Designing a minibinder against a DUF3168 domain-containing protein

The target is a DUF3168 domain-containing protein: MSIQAHADAILARLRATANLTVYPEPDSPAQVPAGAEPPYVSVHITTRYDLGPSLAMESGRAVTTVTCHCVGGNAIAARAVAQLVSGALLDFVPTIAGRTCWPIRQDPVDNPPRPDESTGQLVMDLVAQYRLETLPG

The starting minibinder is: SRRRNKRYQQIMARIIVFFSAPGKDEDVDDDLLIEALARKLDKLKASSEDDEEVKEFLKELKKLIEKFIKKGKDLDEVLEALEDFLDEWMKSQ

Computed backbone of the complex, before any changes:
Amino acid sequence: MSIQAHADAILARLRATANLTVYPEPDSPAQVPAGAEPPYVSVHITTRYDLGPSLAMESGRAVTTVTCHCVGGNAIAARAVAQLVSGALLDFVPTIAGRTCWPIRQDPVDNPPRPDESTGQLVMDLVAQYRLETLPG
Amino acid sequence: SRRRNKRYQQIMARIIVFFSAPGKDEDVDDDLLIEALARKLDKLKASSEDDEEVKEFLKELKKLIEKFIKKGKDLDEVLEALEDFLDEWMKSQ
């Protein structure tokens, strides 16, 4: 059981979503490859454990934060990516060995959509954030 | 109705992403685009056999897209019309 297992479950769910291009790709060294063309979602996943009944970190409650950069060539496309991500993640209950998982909830994010030219073309980047809570068992 | 509105939103998001995919603007033959759309919509209709409201949504959506393609509307105009159509459809529910 590991932090990676939480990330793997989230990414597997997103990658199973039709018409959704998800980064990072499996076994890729880059978060988003150079020259990536929208639409796509770029996903950052962080897991933190609360202290449990033992000193092992995995004995406690885990909170996984999923930050989704929903990228489109325009705002309409970026919103459509965000809608597909929502359909995949909101209320989804993953299966993670050794963990009891709660339905994924969306956290409020106070980041407005931002234009981004870092890939050599102007895109719109809308951030959506989700939370997964799990307990040992 | 709330479950149905989520389904309309998911369907529309898939269509918008389809139209926004790389290369769609550069070499698109109108007839090929309409045929590809028809195939995608037929798959969605098959998964909706027992929901007449969703079937009607898909029928009207197809008519709207075909109209705009025949009129030579550019991609941005089509996408805006799709969002407007979705908003009006959900209000009428």

All structures and binding outcomes described here come from computation, and none has been measured.

1. What happens when the binder's first helix takes Q9T and V17R? Prediction: the pair is severely damaging, and the starting design remains the parent. Binder Gln9 rests against target Gln83, and binder Val17 fits among target Asn19, Ala80 and Leu84, but the variant cannot be placed reliably. A long, charged arginine plausibly suits that largely nonpolar site badly, though the threonine may share the blame.

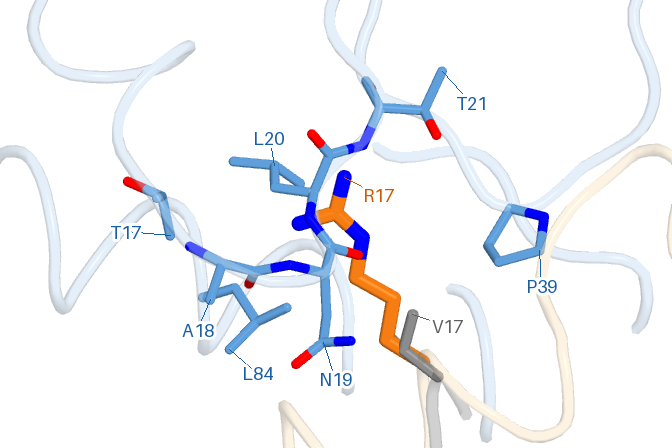
V17R overlaid on the parent's pose near target Asn19, Pro39 and Leu84, with the old side chain gray, the new one orange and target residues blue. Each close-up shows one of several predicted models, with close polar atoms joined by dashes; the description keeps to bonds found in a majority of the models.

2. How does E52P, in the third helix, affect binding? Prediction: it is neutral, and the parent stays. Neither glutamate nor proline makes lasting contact with the target. Proline can disrupt a helix, but no cost shows here.

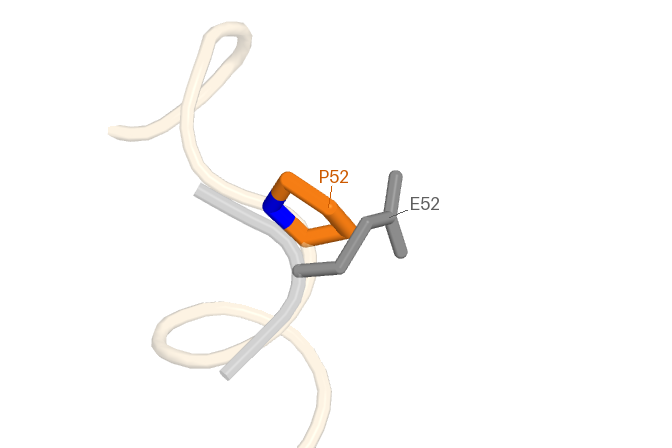
E52P, with no target residue near enough to draw.

3. What do the aromatic edits Q9Y and Q10W do to the first helix's contacts? Prediction: this is a much poorer binder, and it is dropped. Binder Tyr9 lies against target Gln83, as the glutamine does. Binder Trp10 reaches target Leu84 but gives up Gln10's hydrogen bond to the target Gln83 backbone. That loss, or the bulk of the rings, may outweigh the new nonpolar contact.

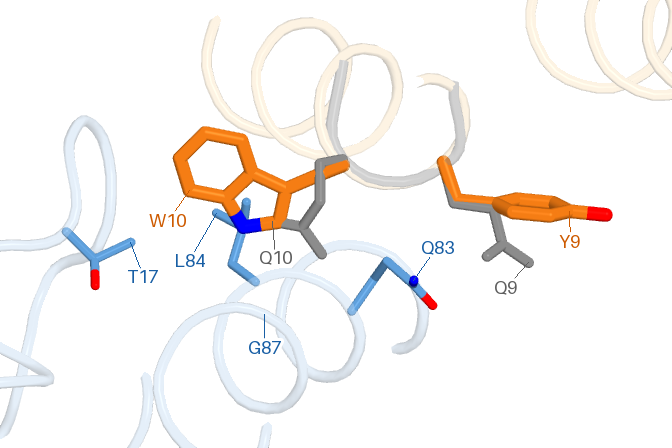
Q10W and Q9Y beside target Gln83, Leu84 and Gly87.

4. How does a variant with Q10H and R14T in the first helix and L79F and E83W in the fourth fare? Prediction: it is strongly unfavorable and is discarded. In the parent, binder Gln10 and Arg14 hydrogen-bond to target Gln83 and Asn19, respectively. Binder Leu79 and Glu83 cover target Ile76, and the glutamate forms a salt bridge with target Arg79. The variant has no dependable pose, and with so much altered the cause cannot be assigned.

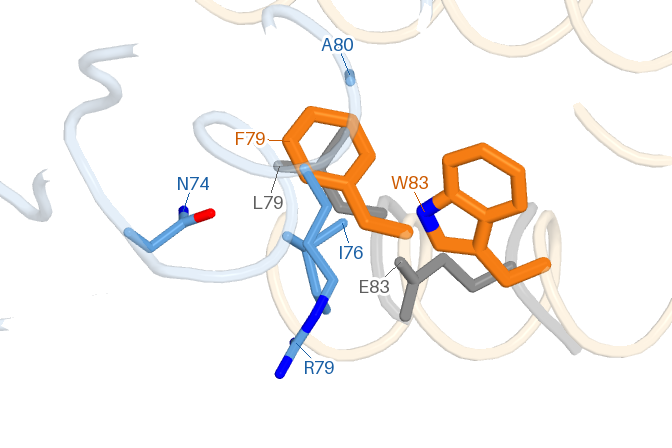
E83W and L79F with target Asn74, Ile76, Arg79 and Ala80.

5. What about S92A, near the end of the fourth helix? Prediction: the edit is tolerated but brings no gain, so it is not kept. Neither side chain settles against the target, so removing the hydroxyl costs no interface contact.

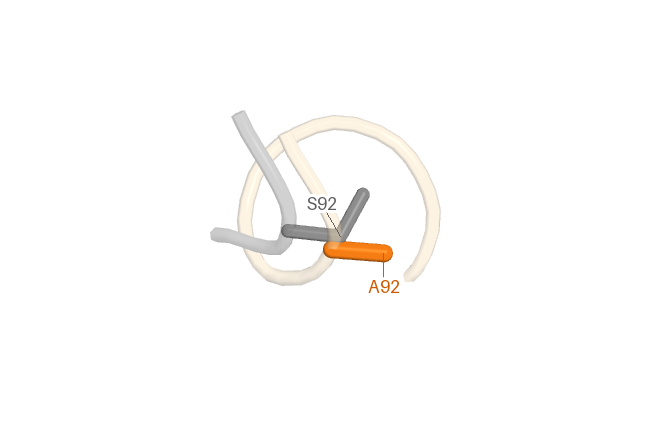
S92A, with no target residue in range of the close-up.

6. What follows from combining A13M, P22D, E80V and E83R? Prediction: they sharply diminish binding, leaving the parent in place. Binder Ala13 nestles against Ala80, Gln83 and Leu84 on a target helix, where methionine may lack room. Binder Pro22 meets target Glu37, which an aspartate could repel. In the fourth helix, binder Glu80 grazes target Ile76, while Glu83 lies against it and pairs with target Arg79. No trustworthy pose emerges, so these explanations remain guesses.

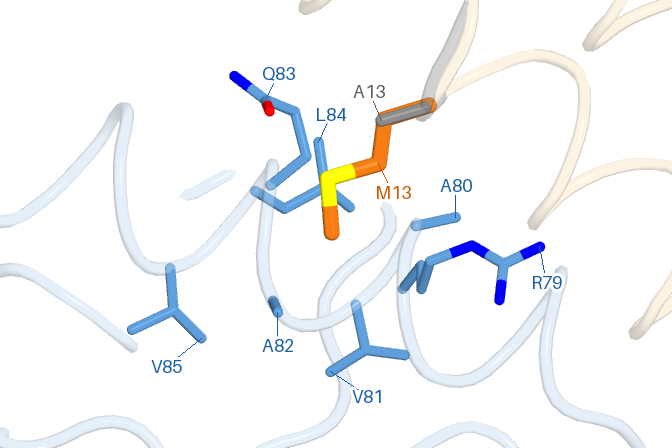
A13M overlaid on the parent's pose, facing target Ala80, Gln83 and Leu84.

7. Does K6R, in the first helix, make a difference? Prediction: it is neutral and is left behind. Binder Lys6 only brushes Asp91 on a target loop, and arginine, despite its complementary charge, makes no persistent contact. This position seems peripheral.

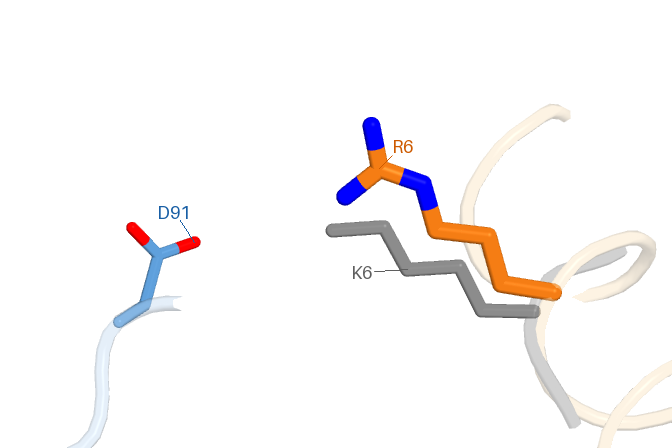
K6R near target Asp91.

8. How do R14Q in the first helix and K45R in the second compare with the parent? Prediction: together they are tolerated, without enough benefit to be adopted. Binder Gln14 preserves the arginine's hydrogen bond to target Asn19, adds another to the target Ala18 backbone, and lies against target Ala18 and Leu84. Binder position 45 stays off the interface. An amide suits this polar loop, yet the extra contacts bring no clear advantage.

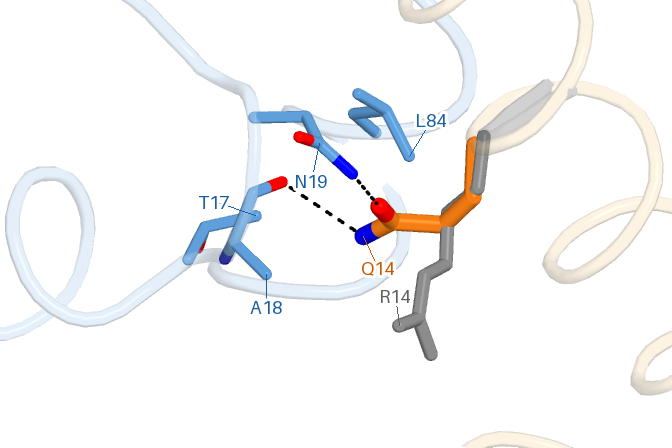
R14Q among target Thr17, Ala18, Asn19 and Leu84.

9. What is the effect of D76K and E83L, both in the fourth helix? Prediction: the pair is highly deleterious, and the parent is retained. Binder Lys76 loses the aspartate's faint contact with target Asn74. Binder Leu83 has no salt bridge to target Arg79 and only skims target Ile76, despite being hydrophobic. A looser hold on Ile76 could contribute, but the two edits cannot be separated.

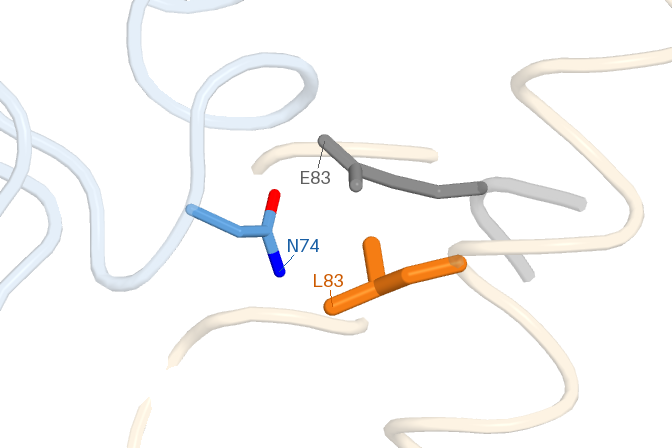
E83L, with the old binder overlaid on the new pose and target Asn74 drawn.

10. Where do Q9K, R14Q and P22L in the first helix, plus K70A in the third, take the design? Prediction: they boost binding, and all four enter the new parent. Binder Lys9 still rests on target Gln83, Gln14 only lightly meets target Ala18, Asn19 and Leu84, Leu22 leaves target Glu37, and position 70 stays out of contact. The added contacts arise elsewhere. Binder Gln10 shifts its hydrogen bond from the backbone of target Gln83 to its side chain, binder Val17 reaches target Pro39, and binder Asp76 hydrogen-bonds to target Asn74. A subtle reseating may explain the gain, with no single edit earning the credit.

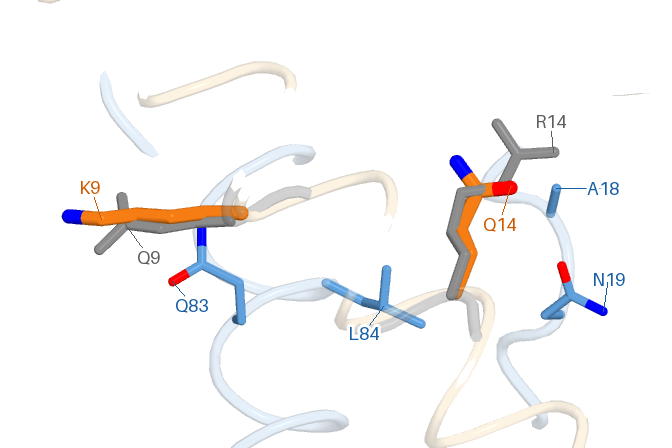
R14Q and Q9K with target Ala18, Asn19, Gln83 and Leu84.

11. What comes of F18H in the first helix together with L79Y in the fourth? Prediction: the variant is a better binder and becomes the parent. Binder His18, like the phenylalanine, hardly meets target Asn19. Binder Tyr79 keeps the leucine's contact with target Ile76 and extends to target Asn74, although binder Asp76 loses its hydrogen bond there. A ring with a polar tip seems well matched to an isoleucine beside an asparagine.

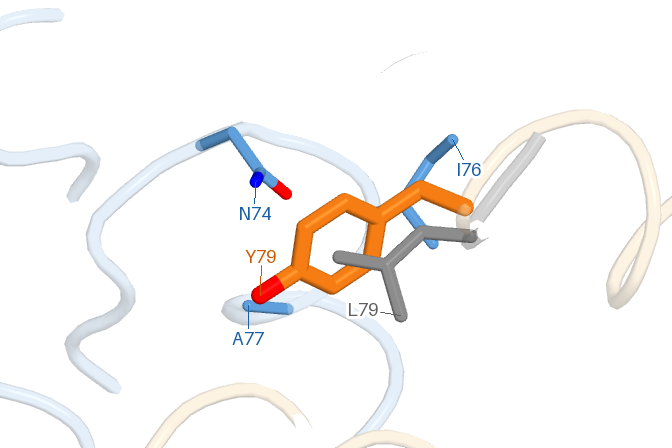
L79Y against target Asn74, Ile76 and Ala77.

12. What if Y79L restores the leucine while binder His18 stays? Prediction: the reversal is unfavorable, so tyrosine is kept. Binder Leu79 still touches target Ile76 but no longer lies against target Asn74. This single edit shows that the tyrosine itself contributes in the model, probably through its broader coverage.

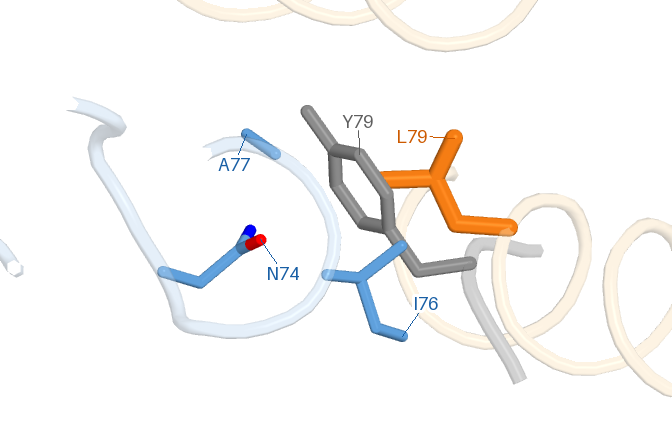
Y79L against target Asn74, Ile76 and Ala77.

13. How does the fourth helix respond to E83N alone? Prediction: the edit is deleterious and is not carried forward. The shorter, uncharged binder Asn83 loses both the packing against target Ile76 and the salt bridge to target Arg79. Binder Glu80 settles onto Ile76 but apparently does not compensate. Since reach and charge change together, this variant cannot say which matters.

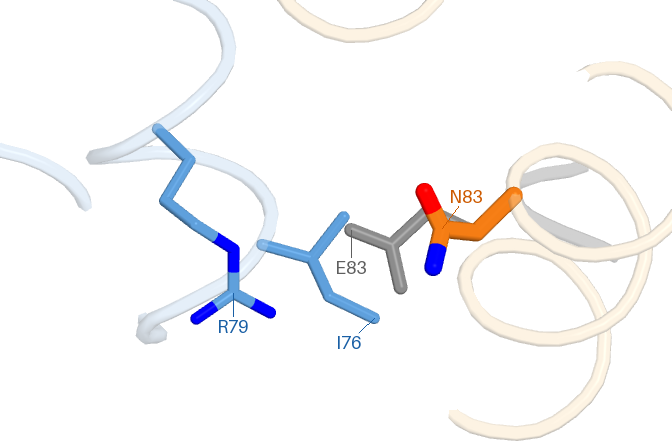
E83N near target Ile76 and Arg79.

14. What results from V17W, H18T and S20L in the first helix, along with Y79W? Prediction: the set is very damaging, and the parent stands. Binder Val17 is enclosed by target Asn19, Pro39, Ala80, Val81 and Leu84. Binder His18 grazes target Asn19, Ser20 rests on target Pro39, and Tyr79 spans target Asn74 and Ile76. The variant finds no convincing placement. Crowding by tryptophan in the valine's snug site is a reasonable suspicion, though the other edits could also matter.

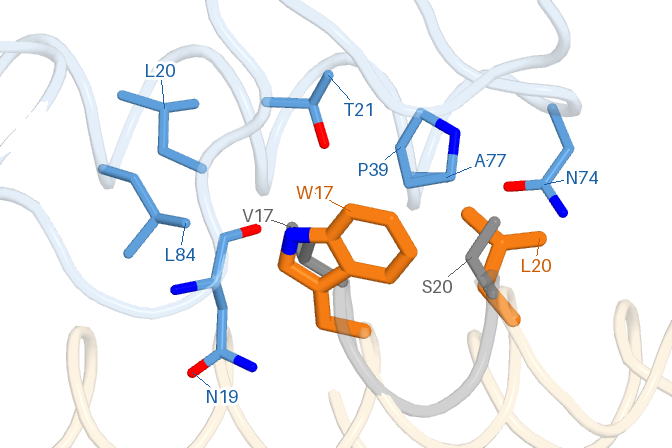
V17W and S20L overlaid on the parent's pose near target Asn19, Pro39, Ala77 and Leu84.

15. What does A21N do, late in the first helix? Prediction: it is beneficial, and this variant is the new parent. Binder Asn21 retains the alanine's contact with target Pro39 and adds a hydrogen bond to the target Asn19 backbone. Binder Gln14 also draws against target Ala18, hydrogen-bonding to its backbone and to target Asn19, while binder Lys40 loses its bond to Asn19. Loops often leave backbone groups exposed, and the short amide appears well placed to use them.

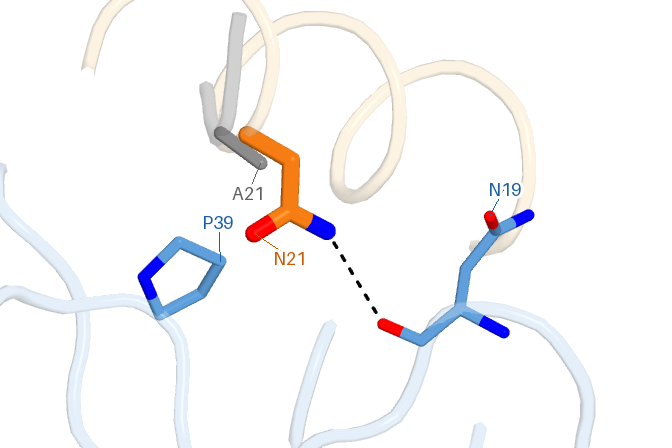
A21N beside target Asn19 and Pro39.

16. What does reversing a charge with E83R do? Prediction: it is neutral, so the parent keeps its glutamate. Binder Arg83 still lies against target Ile76, although the salt bridge to target Arg79 disappears, as does binder Glu80's contact with Ile76. Compare leucine and asparagine here: both lose most or all of the Ile76 contact, and both belong to poorer predicted binders. Reaching Ile76 therefore seems more important than carrying a negative charge.

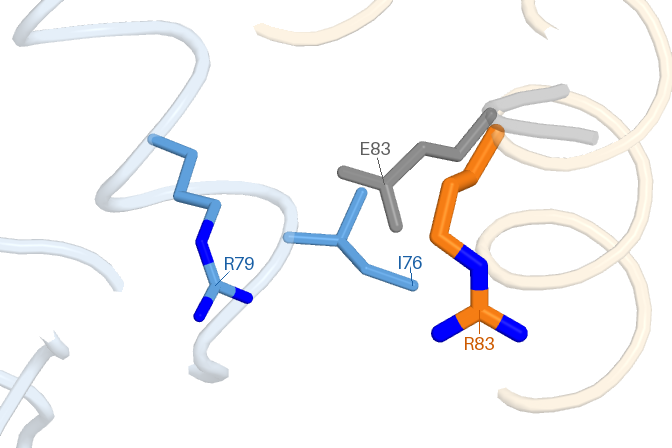
E83R with target Ile76 and Arg79.

The best design is variant 15, a much better predicted binder than the start, with a confidently modelled interface. It carries Q9K, R14Q, F18H, A21N, P22L, K70A and L79Y.

Its sequence is: SRRRNKRYKQIMAQIIVHFSNLGKDEDVDDDLLIEALARKLDKLKASSEDDEEVKEFLKELKKLIEKFIAKGKDLDEVYEALEDFLDEWMKSQ

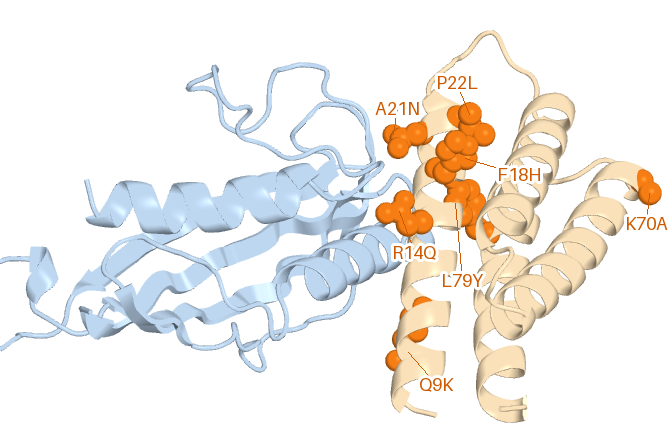
The whole final complex, with the target pale blue, the binder pale orange and side chains that differ from the start as orange spheres.

For this target, the predictions favor a compact nonpolar center bordered by polar side chains. Binder Ala13, Ile16 and Val17 form that center, together covering target Ile76, Ala80, Val81 and Leu84. Beside them, binder Lys9 and Gln10 meet target Gln83, the glutamine through a hydrogen bond. The target's loops suit amides: binder Asn21 bonds to the Asn19 backbone, and binder Gln14 bonds to Ala18 and Asn19, though it has no demonstrated advantage over arginine. Binder Ser20 and Asn21 rest on target Pro39, and binder Lys24 bonds to the backbone of target Glu37. On the fourth helix, the predictions favor tyrosine at binder position 79, spanning target Asn74 and Ile76, and a side chain at binder position 83 that reaches Ile76, whether glutamate or arginine.

The predictions argue against asparagine at binder position 83 and a return to leucine at 79. They also discourage large side chains at binder positions 13 and 17 and aromatic rings at 9 and 10, although these appear only in combined edits. The substitutions tried at binder positions 6, 45, 52 and 92, at or beyond the rim of the interface, offer no predicted gain.